User: The target is a MerR family transcriptional regulator from Anaerostipes, possibly just one domain of it.

Target sequence: MKTVREVSRLTDVSVRTFDYYDEIGLLCPDRVTEAGYGLYVTRALERLQNILLFRELEFSLKDIREILDRSDFDRQKALDQQI

Starting minibinder: PPPTPAERRWARLTASQLRGHLAALAFTRHELRAAVAIVERGEPSESGDTLAELRRLIRKVQAVRRYLGGLLIRNHGYTEAEVAELQRRLAAAA

This is the structural model for those sequences.
């Protein structure tokens, strides 16, 4: 698990942006610590990388949420492993 | 020219993460092509995008798919044949 500050440093995405993504339901932390910090697991970090991919493609945040909520990365990943 | 910030981020990804991106792009290309067909029939797309906007997005998706396939080859030991097969399988699954 990684804190929002650790993920922010790794991705160059501001902490404020993570707060906004949480507010709109695009990317939410997997846990909140007793100190109030959000924690992100590997799956959440994979979702973040896809968010950044589609932002580069100039998709709206609404469209990105719809795309990622409809995508089945586990199915696509399982198919991919047959190669 | 120097790599863009996005290209630098992608260069740090694992092969599994790059394949995940390619899967998401295949799904998105499929959806965009369906939207193009709707607009070409004279109906509004679900998103309200124009035909020109949809075609621009498809071109950008294709350019990024080519770039990420290149990263699998350059950074992760894939052959061109392996990338082509991966892309065919992802397109069929979309």
């Amino acid at each position: 698990m990684k804190t929002v500050r650790e993920v922010s440093r790794l991705t160059d995405v501001s902490v404020r942006t993570f707060d906004y993504y949480d507010e709109i339901g695009l990317l939410c932390p997997d846990r909140v610590t007793e100190a109030g910090y959000g924690l992100y697991v590997t799956r959440a970090l994979e979702r973040l990388q896809n968010i950044l991919l589609f932002r580069e493609l100039e998709f709206s945040l609404k469209d990105i949420r719809e795309i990622l909520d409809r995508s089945d990365f586990d199915r696509q990943k399982a198919l991919d492993q047959q190669i | 020219p120097p790599p863009t910030p996005a290209e630098r981020r992608w260069a740090r990804l694992t092969a599994s993460q790059l394949r995940g991106h390619l899967a998401a792009l295949a799904f998105t290309r499929h959806e965009l092509r369906a939207a193009v067909a709707i607009v070409e029939r004279g109906e509004p797309s679900e998103s309200g995008d124009t035909l020109a906007e949809l075609r621009r997005l498809i071109r950008k998706v294709q350019a990024v798919r080519r770039y990420l396939g290149g990263l699998l080859i350059r950074n992760h030991g894939y052959t061109e044949a392996e990338v082509a097969e991966l892309q065919r399988r992802l397109a069929a699954a979309a």

All structures and binding effects discussed here are predicted by computation rather than measured in a lab.

What does H21→S do in the binder's second helix?

Reply: Predicted affinity is essentially unchanged. Histidine lies against the target's Q49 and L53 and hydrogen-bonds to N50. Serine keeps only the hydrogen bond, which suggests that the ring's packing adds little here. The starting design remains the baseline.

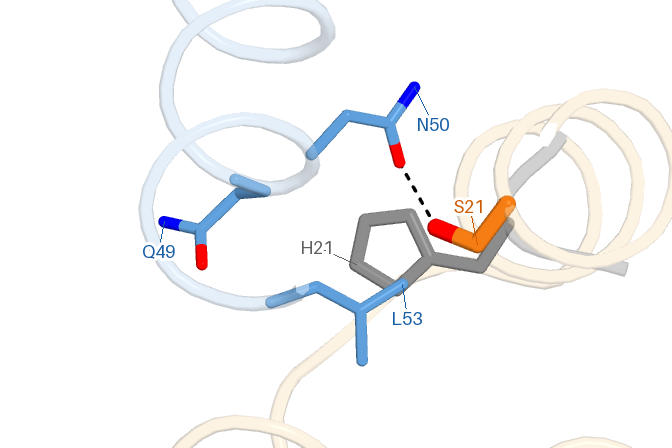
H21→S beside the target's Q49, N50 and L53, with the old side chain in gray, the new one in orange and target residues in blue. In every panel, a dashed line is a polar contact in that particular model; the description keeps to bonds found in a majority of the models.

User: What about R9→E/L71→E, in the first and third helices?

Reply: Computed binding goes down, and the candidate has no reliable placement on the target. In the baseline, R9 rests against the target's L52, while the binder's L71 makes no lasting contact. Shortening R9 and reversing its charge may be the cost, but the two mutations can't be separated.

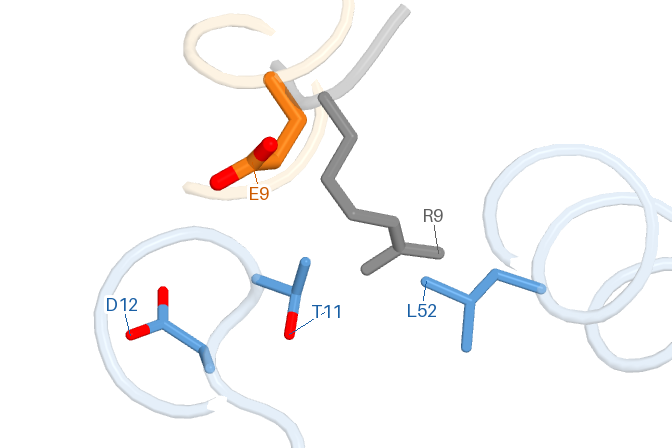
R9→E near the target's T11, D12 and L52.

User: And R12→I/L57→E, in those same helices?

Reply: This pair comes out behind in the prediction, with an uncertain binding position. The binder's R12 only grazes the target's L10, but its L57 leans on the target's F59. Glutamate there would bring negative charge near the target's E58, a plausible penalty, though R12→I may contribute.

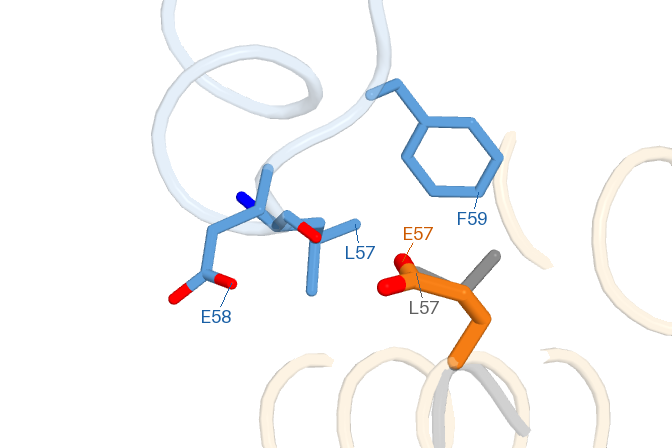
L57→E laid onto the baseline pose, with the target's L57, E58 and F59.

User: How does L13→A/L25→F fare?

Reply: Predicted affinity decreases, and no dependable pose emerges. L13, in a binder loop, brushes the target's Q49, and L25 in the second helix meets the target's L53. Phenylalanine might be too bulky for that spot, or alanine too small for the loop.

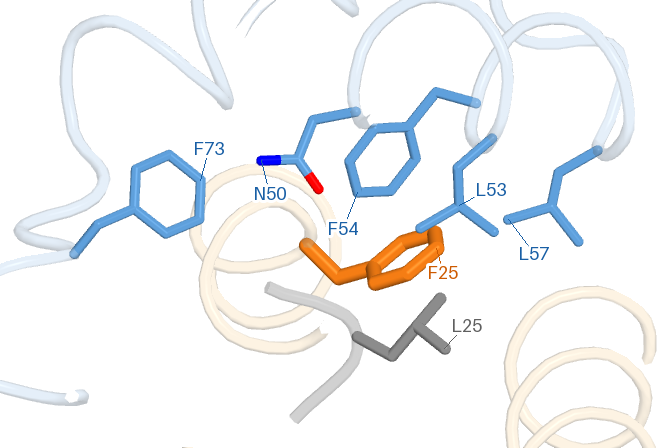
L25→F laid onto the baseline pose, among the target's N50, L53, F54, L57 and F73.

User: What happens with E31→R in the second helix?

Reply: Computed binding goes up, making this the new baseline. Glutamate hardly reaches the target's R70, whereas arginine lies against it despite their shared positive charge. The pose also shifts, bringing the binder's V61 onto the target's F59. The added packing may outweigh the repulsion.

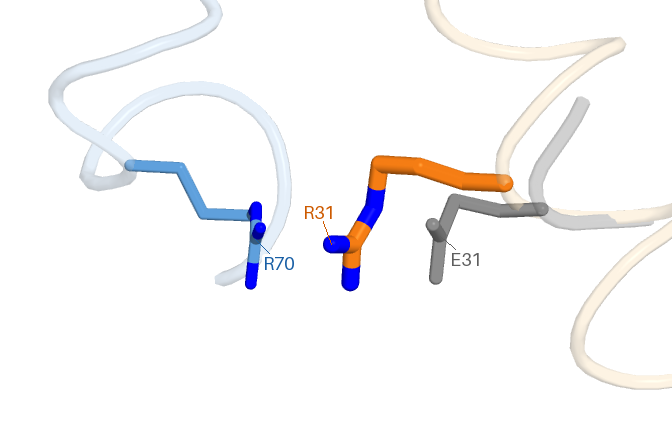
E31→R next to the target's R70.

User: What about F27→W/L57→K, in the second and third helices?

Reply: Predicted affinity increases sharply, and both mutations enter the baseline. Tryptophan keeps phenylalanine's contacts with the target's I67, R70, D72, F73 and Q76, and adds a hydrogen bond to D72, which its ring NH makes possible. Lysine still lies along the target's F59, and its charge may suit this acidic neighborhood.

Elsewhere, the binder's R12 hydrogen-bonds to the backbone of the target's L10, and L13 and L25 settle against the target's Q49 and L57. The binder's D49 moves away from the similarly charged target D63, while the R31 and V61 packing just gained is lost. Neither mutation can take sole credit.

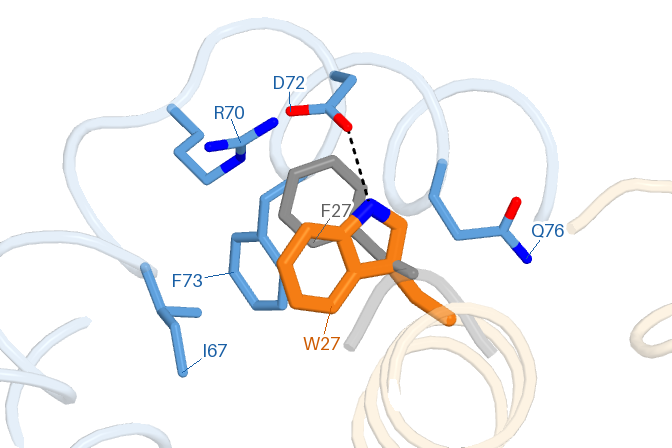
F27→W among the target's I67, R70, D72, F73 and Q76.

User: And R65→K in the third helix?

Reply: Computed binding stays about level, so the baseline stands. Neither side chain holds a contact with the target, and the charge is preserved. The binder's L13 loses its packing with the target's Q49, at no evident cost.

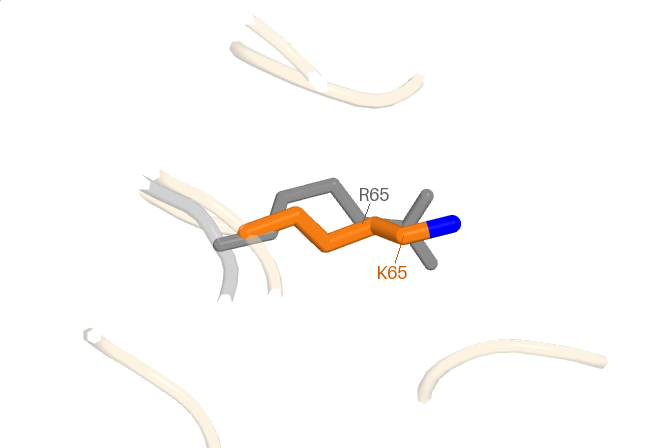
R65→K, with no target residue close enough to be drawn.

User: What comes of A63→E/V64→I in the third helix, together with A94→L at the binder's tail?

Reply: The candidate comes out ahead in the prediction and becomes the baseline. Position 63 has no lasting target contact either way. Isoleucine keeps valine's contact with the target's L57 while offering more nonpolar surface. L94 trades a backbone hydrogen bond to the target's Q76 for packing against it, and a salt bridge from the binder's R31 to the target's D72 disappears. Fuller packing could explain the gain, but no mutation is isolated.

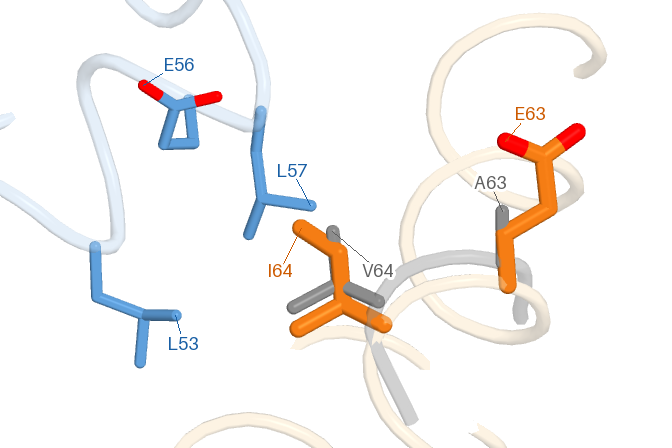
V64→I and A63→E, with the target's L53, E56 and L57.

User: What does K60→V do in the third helix?

Reply: Predicted affinity decreases. Both residues touch the target's L57, so the contacts alone don't explain it. A long, positive side chain may simply suit the nearby target E56 and E58 better, and valine is also less comfortable in a helix.

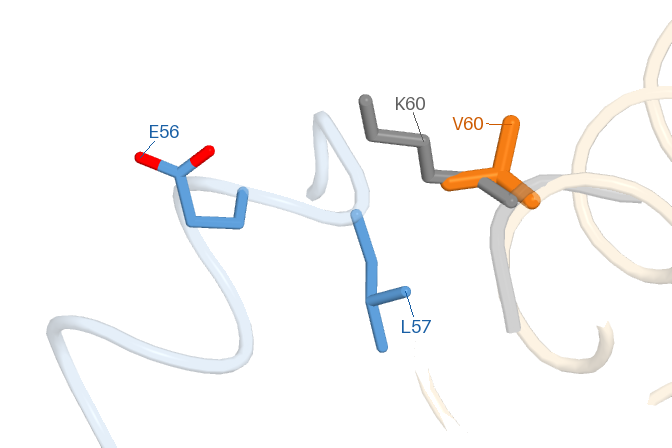
K60→V beside the target's E56 and L57.

User: And A23→I/L25→F, both in the second helix?

Reply: Computed binding goes down steeply, leaving no trustworthy pose. In the baseline, A23 sits against the target's Q76, and L25 against its L53 and L57. Both replacements add bulk, so crowding is plausible. L25→F has now appeared in two losing candidates, though never alone.

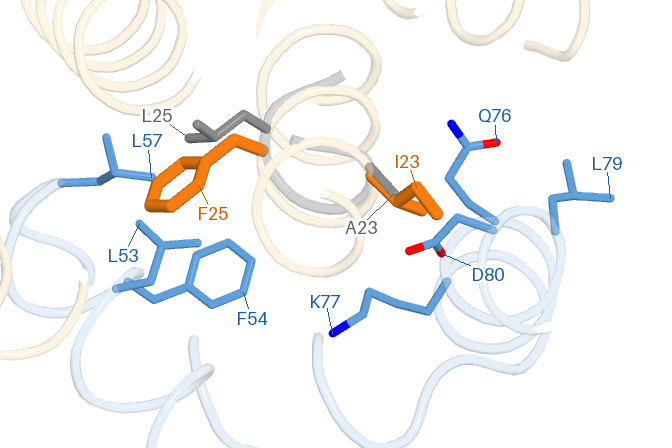
A23→I and L25→F laid onto the baseline pose, with the target's L53, F54, L57, Q76 and D80.

User: How about L13→V by itself, in the binder's loop?

Reply: It comes out far behind in the prediction. Leucine rests against the target's Q49, while valine only skims Q49, N50 and L53, and the binder adopts a different pose. Since the Q49 contact was lost harmlessly with R65→K, leucine may matter more for shaping the loop and positioning the binder.

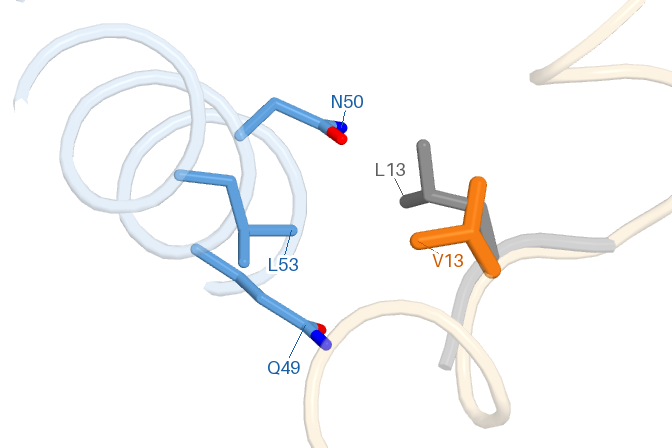
L13→V with the old binder laid onto the new pose, near the target's Q49, N50 and L53.

User: What about R9→F/R19→N/R89→I, in the first, second and fourth helices?

Reply: There is a large decrease in predicted affinity, and the binder's placement becomes unreliable. The baseline's R9 contacts the target's T11 and L52, R19 contacts D80, and R89 just reaches I83. Removing three positive charges could hurt against this acidic surface, but the blame can't be assigned.

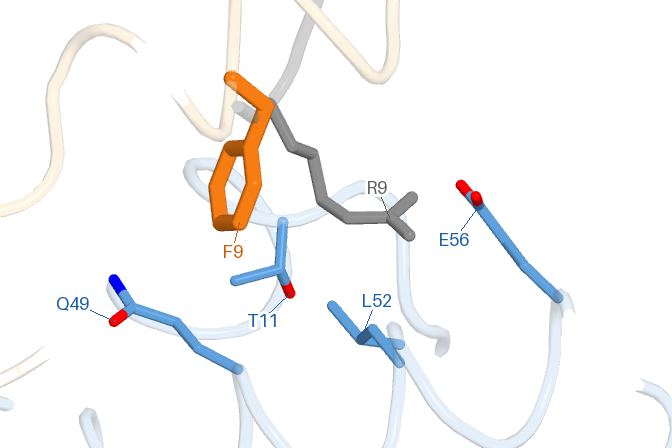
R9→F near the target's T11, Q49, L52 and E56.

User: And A24→F/I64→H, in the second and third helices?

Reply: Computed binding goes down a long way. Alanine sits against the target's F73, whereas phenylalanine reaches N50, F54, L68 and S71 in a shifted pose. The more polar histidine still meets the target's L57. The binder loses its R9–T11, G20–D80 and L25–L57 contacts (binder residue first), and its D49 again approaches the target's D63. The large ring may be displacing the helix, though histidine could share the blame.

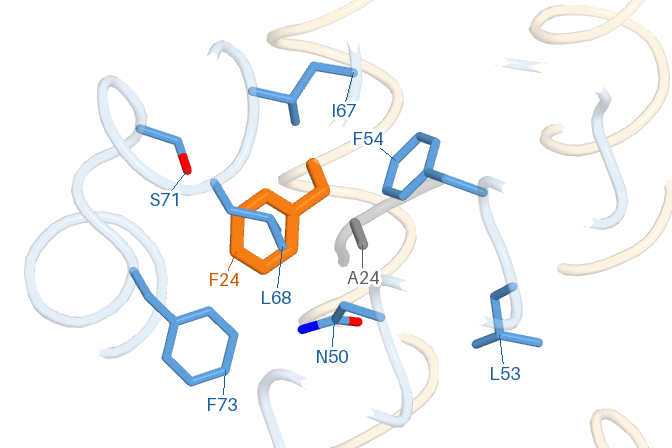
A24→F among the target's N50, F54, L68, S71 and F73.

User: What happens with H21→W/A23→Q in the second helix, plus A93→N in the fourth?

Reply: The prediction puts this candidate far behind. Tryptophan touches the same target residues as histidine, Q49 and L53. Glutamine loses alanine's contact with the target's Q76, and asparagine loses a faint one with Q76 and L79. Backbone hydrogen bonds from the binder's G20 to D80 and L90 to Q76 also vanish. Together, the larger residues may keep the helices from approaching closely.

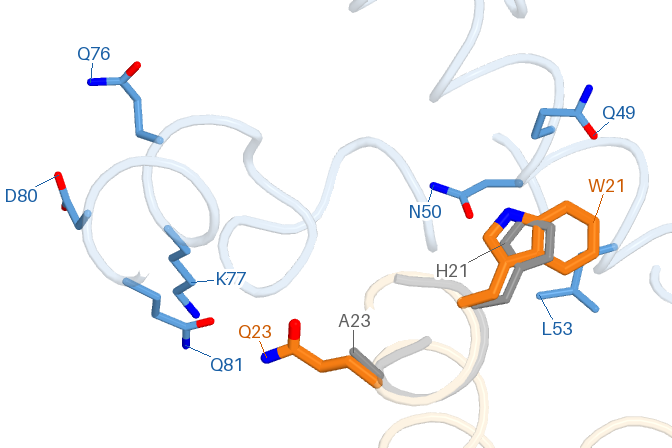
H21→W and A23→Q, with the target's Q49, L53, Q76 and D80.

User: What about R9→F/G20→Q, in the first and second helices?

Reply: Predicted affinity decreases greatly. Phenylalanine keeps the target's L52 but exchanges T11 for Q49. Glycine's backbone hydrogen bond to the target's D80 gives way to a glancing contact, and the binder's L13 and A23 lose their packing on the target. Having no side chain may be what lets G20 get so close, although R9→F remains a suspect too.

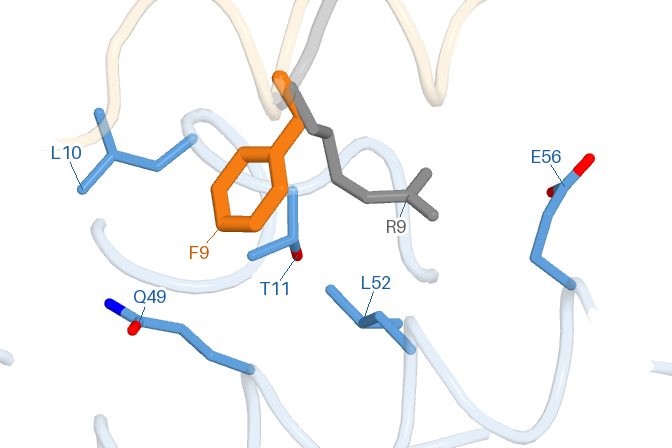
R9→F with the target's L10, T11, Q49, L52 and E56.

User: And L25→A alone, in the second helix?

Reply: Computed binding goes down sharply. Leucine meets the target's L53 and L57, and alanine holds neither. The binder's A23 also loses the target's Q76, and W27 loses both its R70 contact and its hydrogen bond to D72. L25 therefore seems to be a hydrophobic anchor that seats the whole helix.

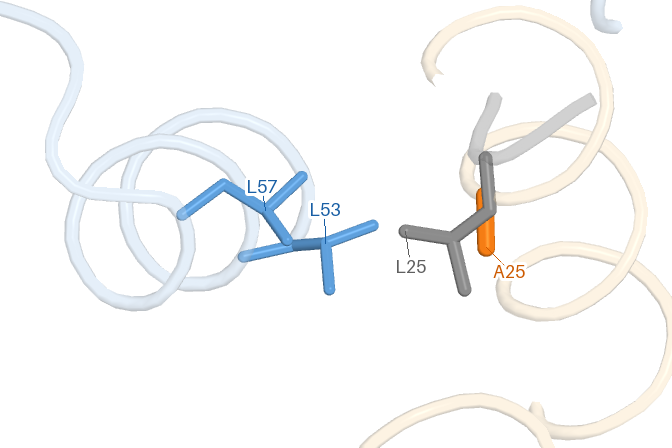
L25→A facing the target's L53 and L57.

User: How does R19→K/K60→R fare, in the second and third helices?

Reply: Predicted affinity hardly moves, and the baseline is kept. K19 only grazes the target's D80 and I83, loosening arginine's contact with D80. R60 stays against the target's L57 and adds a salt bridge to E56, while the binder's R8 gains one to the target's D12. These changes may offset each other, or either positive residue may serve.

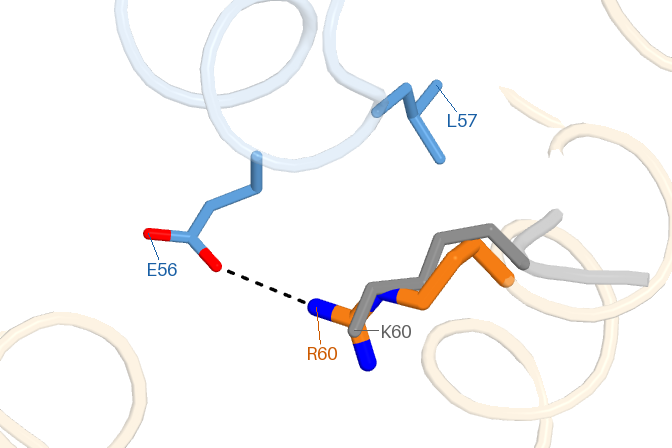
K60→R beside the target's E56 and L57.

User: What does I64→R do in the third helix?

Reply: It comes out far behind in the prediction. Arginine keeps the target's L57, reaches L53 and forms a salt bridge with E56. However, the binder loses its R9–T11, A23–Q76 and L25–L57 contacts (binder residue first). A long, charged side chain probably disturbs this leucine patch more than the salt bridge repays.

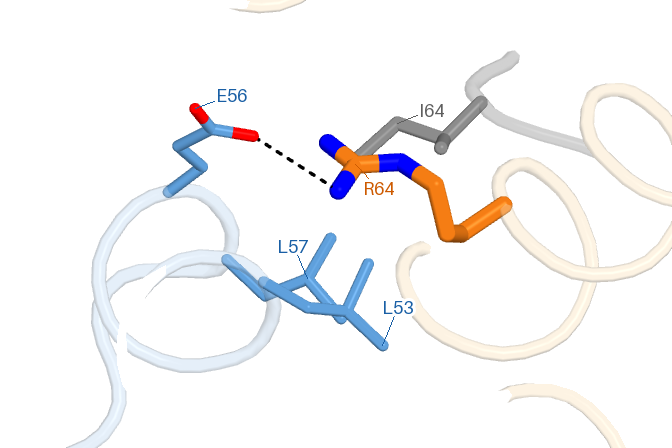
I64→R with the target's L53, E56 and L57.

User: Which design is best overall, and what does this target want from a binder?

Reply: The best carries F27→W/E31→R/L57→K/A63→E/V64→I/A94→L. It comes out far ahead of the start in the prediction, with a confidently modelled interface.

Final sequence: PPPTPAERRWARLTASQLRGHLAALAWTRHRLRAAVAIVERGEPSESGDTLAELRRKIRKVQEIRRYLGGLLIRNHGYTEAEVAELQRRLAAAL

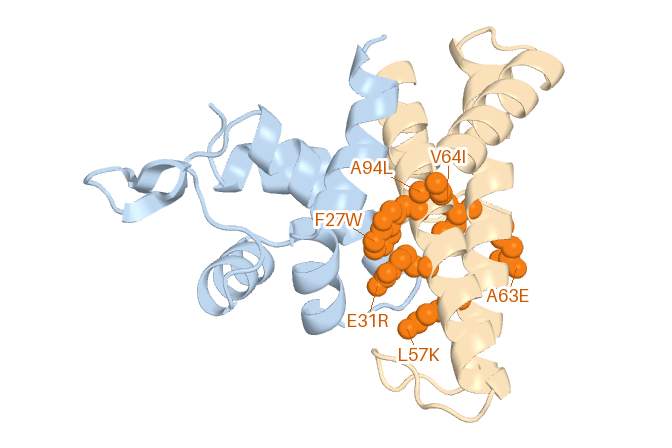
The final complex, with the target in pale blue, the binder in pale orange and the side chains that differ from the start as orange spheres.

The predictions favor medium-sized aliphatic residues against the target's L53 and L57, namely leucine at binder position 25 and isoleucine or valine at 64. They also favor keeping L13 in the loop. The binder's T28 covers the target's F54 and F59, and tryptophan at 27 spans the patch from I67 to Q76 while hydrogen-bonding to D72, though its gain is shared with K57.

Along the target's E56–F59 stretch, long positive side chains at binder positions 57 and 60 fit the predictions, and arginine is preferred to glutamate at 31. Keeping R9 and small residues at 20, 23 and 24 also looks safer, although that evidence comes from combined mutations. The predictions argue against shrinking L13 or L25, adding bulk where the second helix meets the target, and putting arginine at 64, even when it brings a new salt bridge.